A minibinder against a bacterial four-helix bundle protein

The starting design was a 64-residue minibinder with three helices. It rested its first helix, the end of its second and the following loop against the target, a bacterial four-helix bundle protein. All structures and binding outcomes described here were predicted by computer, and none was measured in an experiment.

Target sequence: MSRRGFKDLIAWQKAKDLAVKIYRITGNGALSKDFGMRDQLCRSAVSIASNLAEGDERDTDKDAVRFFFIAKGSLAELRTQLLICCEVRLLNQSDYEHFEADCATLAKIIGSLIKFRQKAGRDGRRESSRDREQA

Starting binder sequence: GRPPTRATYDEFVALLVEVIDAANAASGDDKDELSDFIGVMLYAPPNQENIDAHRRMLRKMARR

Modelled complex:
Amino acid sequence: MSRRGFKDLIAWQKAKDLAVKIYRITGNGALSKDFGMRDQLCRSAVSIASNLAEGDERDTDKDAVRFFFIAKGSLAELRTQLLICCEVRLLNQSDYEHFEADCATLAKIIGSLIKFRQKAGRDGRRESSRDREQA
Amino acid sequence: GRPPTRATYDEFVALLVEVIDAANAASGDDKDELSDFIGVMLYAPPNQENIDAHRRMLRKMARR
């Protein structure tokens, strides 16, 4: 059973908020001077929210899950970029820790969304509501 | 929909993560019940009423 409107999706709300925070941090300080890394961070962050929205708008749970996996991949890309930024001093330790916590939380929520939609796509969710191993 | 306060939103998200972690550690009927809560929470308004309801349910299950 799918919900209406991707804006109700907690994962999307979190991803959108994260993307806004990424835009803010890359507009200031050392990152504002590194156009290449700034562009990569912003693209990765927006991709997470965009793919969650697109997946939620798909007709089938299988199609939705494919887009949710793309979002999961973009999140891993962002986490890698943030760590690199911290290690080369483009991002201070405190800001990195806040972003990494947000990313880790979002990763768990996306994983659960994938599991939920995979079970919903099979029908009889109560009979098969046991979680599968994460793909 | 209407955005919650930032503090209420953050509390709801933290609770969702708690339920996710509990479901991953659980088995059998407990896992099934926690998985149902996750499904509801993934699309639920992140408001205080939903926080309170899910906290009560978690406390009930944690009595074991």
């Amino acid at each position: 059973m799918s919900r209406r409107g991707f804006k109700d999706l907690i994962a999307w709300q979190k991803a959108k908020d994260l993307a806004v925070k990424i835009y803010r941090i890359t507009g200031n300080g050392a990152l504002s001077k590194d156009f290449g890394m700034r562009d990569q961070l912003c693209r990765s962050a927006v991709s997470i929210a965009s793919n969650l929205a697109e997946g939620d708008e798909r007709d089938t749970d299988k199609d939705a899950v494919r887009f949710f996996f793309i979002a999961k991949g973009s999140l891993a890309e962002l986490r890698t970029q943030l760590l690199i930024c911290c290690e080369v001093r483009l991002l201070n330790q405190s800001d990195y820790e806040h972003f990494e916590a947000d990313c880790a939380t979002l990763a768990k929520i996306i994983g659960s969304l994938i599991k939920f939609r995979q079970k919903a796509g099979r029908d009889g969710r109560r009979e098969s509501s046991r979680d599968r191993e994460q793909a | 929909g209407r955005p919650p306060t930032r503090a209420t939103y953050d509390e709801f998200v933290a609770l969702l993560v708690e339920v996710i972690d509990a479901a991953n550690a659980a088995s059998g009927d407990d896992k099934d019940e926690l998985s149902d809560f996750i499904g509801v929470m993934l699309y639920a308004p992140p408001n205080q009423e939903n926080i309170d309801a899910h906290r009560r349910m978690l406390r009930k299950m944690a009595r074991r």

Along the binder's first helix, Y9 lay against target Q13 and hydrogen-bonded to the backbone of target K14. Binder F12, L16, V17 and I20 together covered target I10, T105, I109 and S112, while binder D21 formed a salt bridge with target K108.

On the second helix, binder L42 made a backbone-to-backbone hydrogen bond with target I10 and nestled against target L113 and F116. In the loop, binder Y43 touched target R3, L9, L113 and F116 and hydrogen-bonded to target D56 and R117, and binder P46 leaned on target I10. Every swap was made in the binder, on the best version so far, called the working design.

Modelling of V17Y/I38Y placed it below the working design. In the first helix, binder Y17 left target T105 for K108, S112 and K115. In the second, position 38 went from grazing target S112 to hydrogen-bonding with S112 and the L113 backbone and touching F116. The binder shifted, however, and its Y9 and L16 lost original contacts, suggesting that the large rings fitted only by disturbing the rest of the interface.

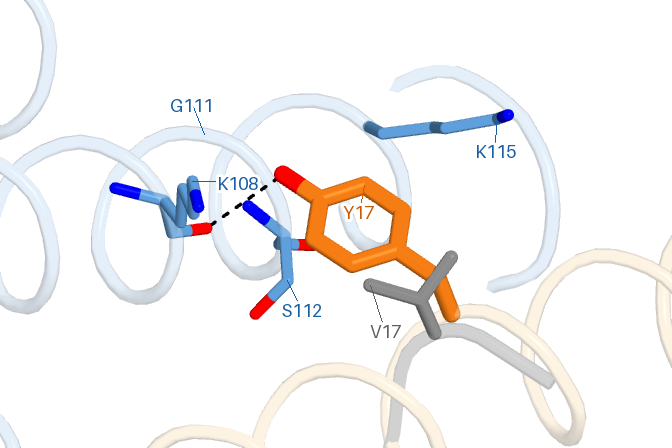
V17Y near target K108, S112 and K115, with the old binder laid onto the new pose, the old side chain gray, the new one orange and target residues blue. Throughout, dashed lines are the polar contacts of just the one model drawn; only those that persist from model to model count as bonds in the text.

As for I38W/A44L, it greatly weakened predicted affinity. Binder W38 reached target S112 and K115, while loop position 44 gave up its faint contact with target I10. Binder Y9 again slipped off target Q13, and binder L16 off target I10. Both designs with a ring at 38 shared these losses, so bulk there may have been hard to accommodate.

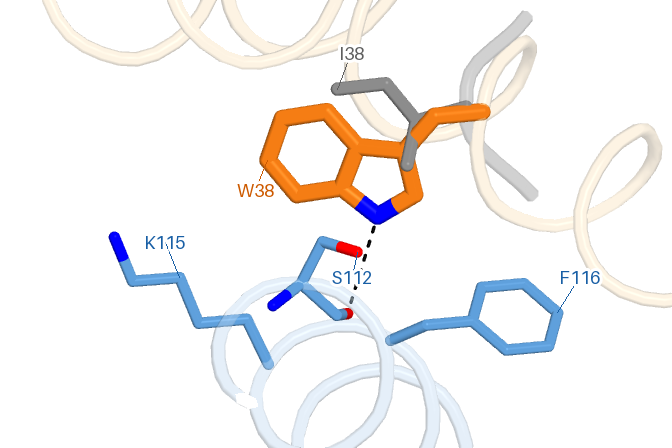
I38W beside target S112, K115 and F116.

L16K/I38V was expected to leave the binder holding the target far less tightly. No reliable bound arrangement emerged. Binder L16 had sat against target I10 and I109, where a lysine would probably have paid heavily to bury its charge, although the effect of shortening binder I38 could not be separated out.

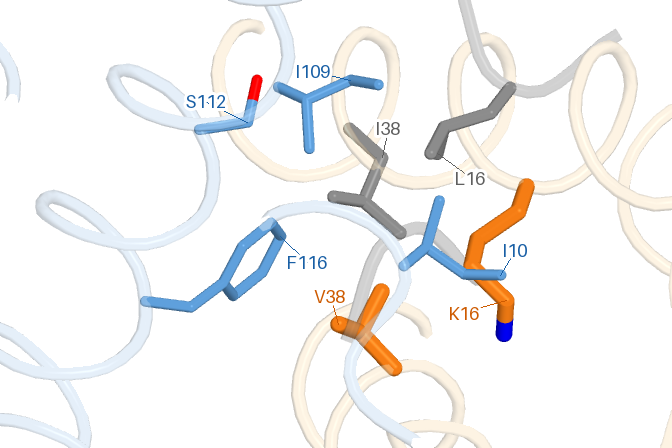
L16K/I38V with target I10, I109, S112 and F116.

The next design carried Y9T/L42I, and the computed verdict was destabilizing for binding. Binder T9 hydrogen-bonded to target Q13 but lacked the tyrosine's packing there and its bond to target K14. Binder I42 still met target L113 and F116, yet lost the backbone bond to target I10. Isoleucine branches closer to the backbone than leucine, which may have suited this spot poorly.

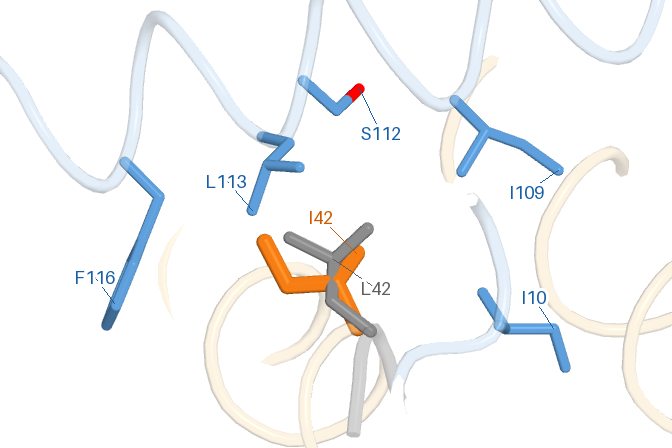
L42I among target I10, L113 and F116.

The call for F12L/L16G was that predicted binding went sharply down. Both first-helix positions had touched target I10, and position 16 also target I109, but neither replacement held a lasting contact. The smaller residues probably left this nonpolar patch uncovered, and glycine also tends to loosen a helix.

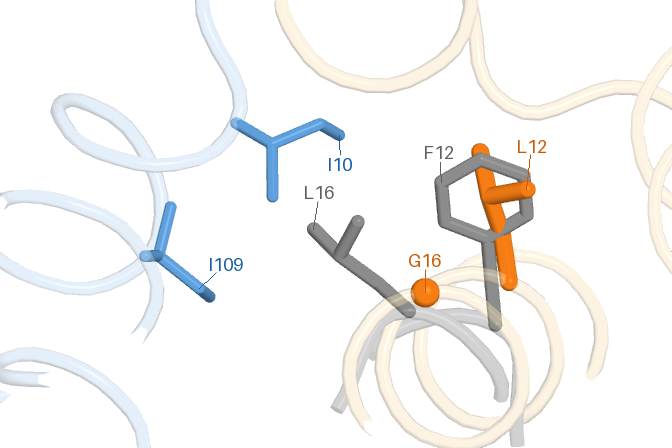
F12L/L16G opposite target I10 and I109.

The takeaway for F12Y/L16Q was that modelled binding deteriorated. Binder Y12 kept a ring on target I10, but binder Q16 only brushed target I10 and I109, and the binder's loop lost packing against target I10 and F116. A polar amide was plausibly a poor partner for two isoleucines.

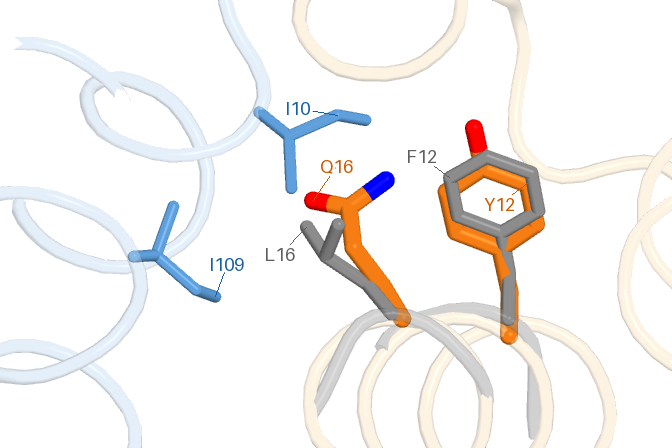
F12Y/L16Q opposite target I10 and I109.

Prediction put V13D/L42F below the working design. Position 13 in the first helix, previously a marginal contact, gained a salt bridge to target K14. Binder F42 kept the leucine's contacts and added target S112. Against these gains, binder Y9 lost target Q13 and K14, and binder L16 lost target I10. The new contacts apparently did not repay the displaced ones.

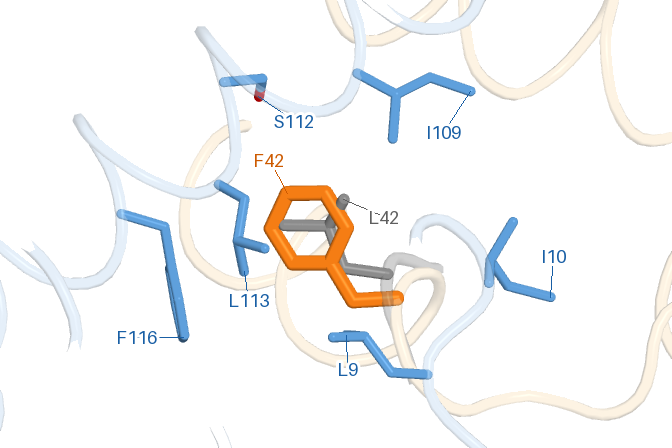
L42F among target I10, S112, L113 and F116.

With G39F/Y43Q, predicted affinity became much weaker, and the binder could not be placed with confidence. Binder G39, in the second helix, had lain just within reach of target F116, so a phenylalanine may have had no room. Glutamine also removed the well-connected ring of binder Y43, and either swap could have been responsible.

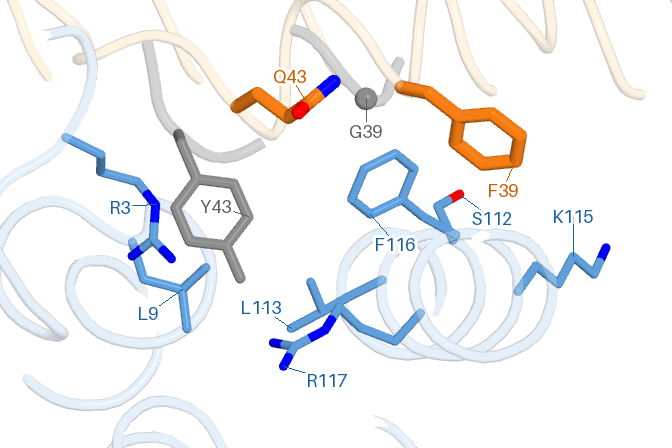
G39F/Y43Q with target R3, L9, L113, F116 and R117.

D32G/L42V was predicted to loosen the binder's hold. Position 32, in the second helix, had no stable target contact before or after. Binder V42 preserved the backbone bond to target I10, but both it and binder Y43 came away from target L113 and F116. Valine seemed too short to fill that site.

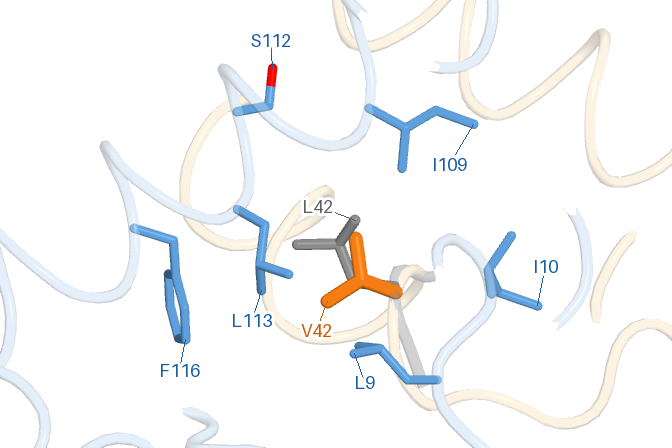
L42V among target I10, L113 and F116.

For D32L/L42V, the computed verdict was strongly destabilizing for binding, with no dependable pose. This design differed from the previous one only at binder position 32, so leucine there fared worse than glycine alongside V42. The known contacts did not explain why.

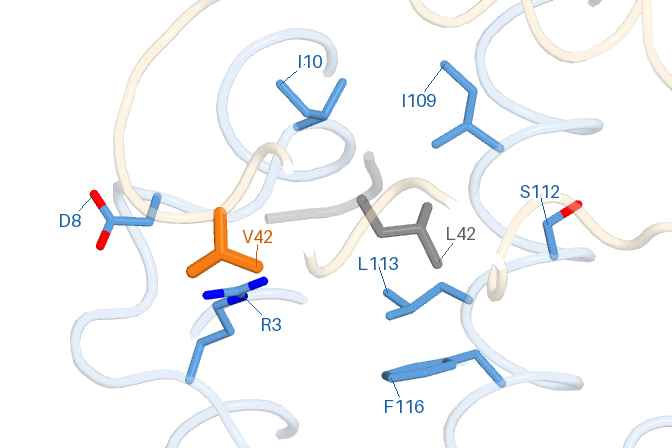
L42V laid onto the earlier design's pose, near target I10, L113 and F116.

The call on A23V/D32Y was that modelled binding fell steeply. Neither binder A23, in the first helix, nor binder D32 had held on to the target, yet no convincing complex formed. An effect on the binder's own fold was possible, but the contacts offered no explanation.

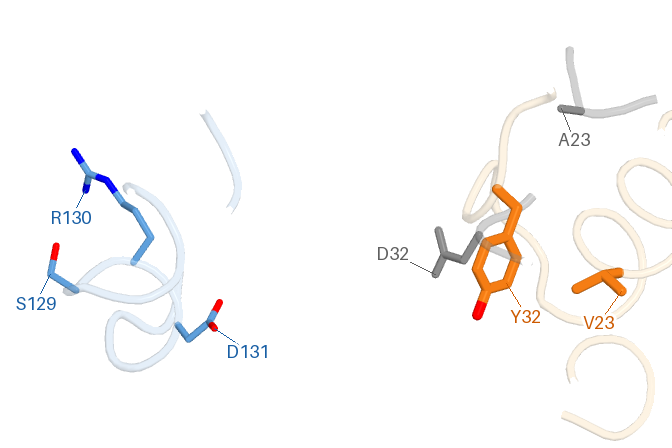
A23V/D32Y with target S129, R130 and D131.

The upshot of L42E/A44L was that predicted binding deteriorated badly, leaving the binder's placement uncertain. Binder L42 had lain against target L113 and F116, nonpolar partners that would probably have offered a carboxylate little in return for shedding water. The larger side chain at loop position 44 may also have contributed.

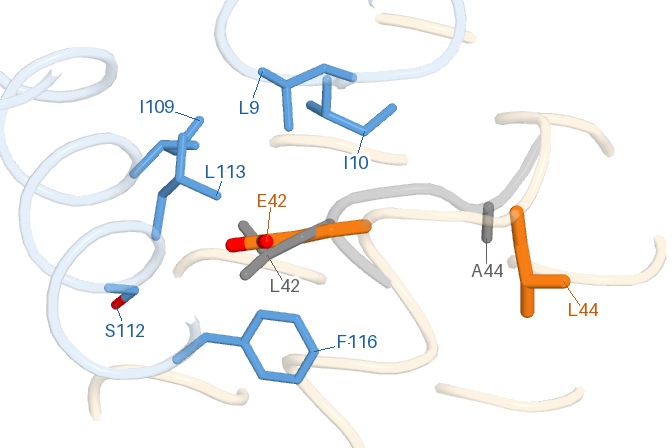
L42E/A44L laid onto the earlier design's pose, near target I10, L113 and F116.

Modelling of Y9Q/F12N placed it far below the working design, which was still the starting sequence. Binder Q9 merely skimmed target Q13 and D17, and binder N12 scarcely reached target I10, which also lost binder P46. The two amides apparently could not replace the broad packing surfaces of the first helix's rings.

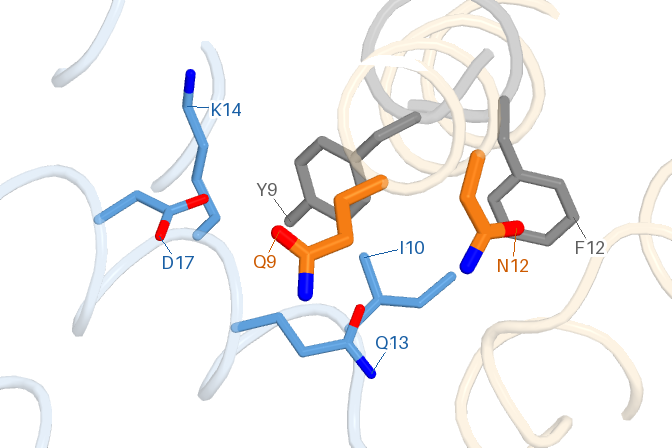
Y9Q/F12N with target I10, Q13, K14 and D17.

As for Y43R/K60E, it improved predicted affinity. Where the loop tyrosine had hydrogen-bonded to target D56, binder R43 formed a salt bridge. It also bonded to the backbone of target G5 and lay along target D8 and L9, though it left target L113 and F116 and came near the like charges of target R3 and R117. Position 60, in the third helix, made no lasting contact either way. The new charge pair was therefore a plausible cause, but neither swap was tested alone. Both entered the working design.

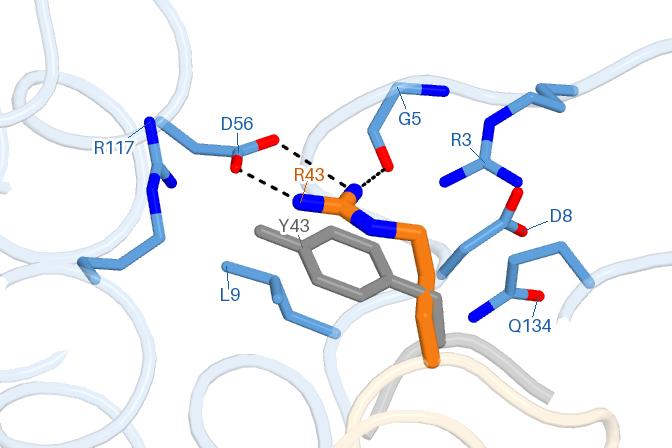
Y43R among target R3, G5, D8, L9, D56 and R117.

N50M/R55I was expected to leave the binder holding the target more tightly than that updated working design. Neither third-helix position engaged the target before or after. Elsewhere, binder Y9 traded its bond to target K14 for one to target Q13, binder V17 gained target I109, and binder I20 gained target K108, while binder L16 lost target I10 and I109. The benefit was presumably indirect, and the contacts did not reveal its source. Both swaps were carried forward.

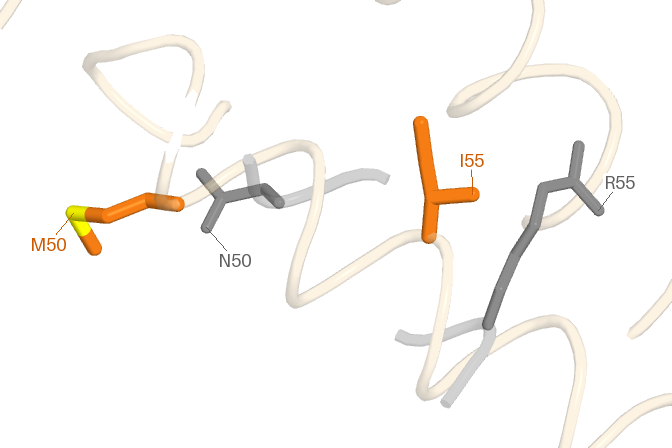
N50M/R55I on the binder, with no target residue close enough to be drawn.

For N24D/D52N, the computed verdict was roughly neutral for binding. In the first helix, binder N24 had hydrogen-bonded to target K115, and D24 turned this into a salt bridge. Position 52, in the third helix, remained without a steady contact. Exchanging one polar interaction for another may have gained little in competition with water, and the working design was kept unchanged.

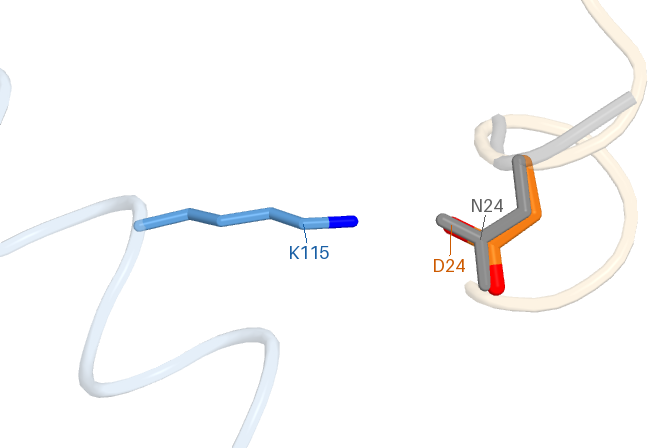
N24D beside target K115.

The best design overall carried Y43R/N50M/R55I/K60E. It was predicted to bind far better than the start, with a confidently modelled interface.

Final binder sequence: GRPPTRATYDEFVALLVEVIDAANAASGDDKDELSDFIGVMLRAPPNQEMIDAHIRMLREMARR

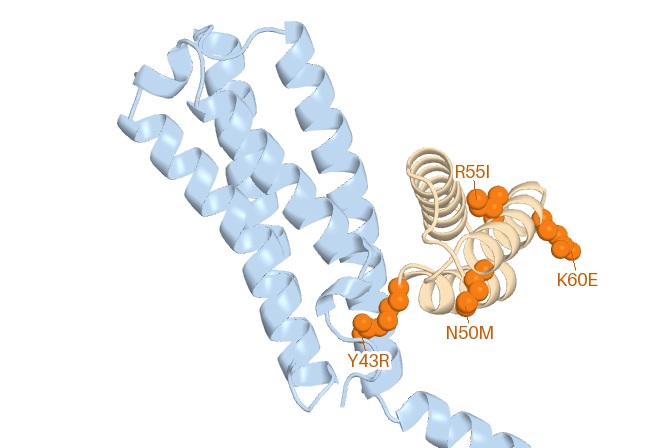
The whole final complex, with the target pale blue, the binder pale orange and the side chains that differ from the start as orange spheres.

The predictions favored a binder that covered the target's nonpolar I10, I109, L113 and F116 and surrounded them with polar contacts. At the center, binder position 42 did best as leucine, combining a backbone bond to target I10 with packing on target L113 and F116. Next to it, the best design had arginine at 43 facing target D56, and a small alanine at 44 whose backbone bonded to that of target D8. On the binder's first helix, the favored set was aromatic Y9 and F12 with nonpolar V17 and I20. Binder L16 also seemed worth keeping, although its direct contacts had faded by the end. Binder D21, N24 and D36 supplied polar partners for target K108, K115 and K119, respectively.

Because the swaps came in pairs, these preferences for single positions remained inferences. The predictions disfavored designs with bulky rings at binder positions 17, 38 or 39, glycine or polar residues at 16, smaller side chains at 9 and 12, leucine at 44, or any tested replacement of D32 or L42. They favored keeping the nonpolar center snug and matching the target's charges around it.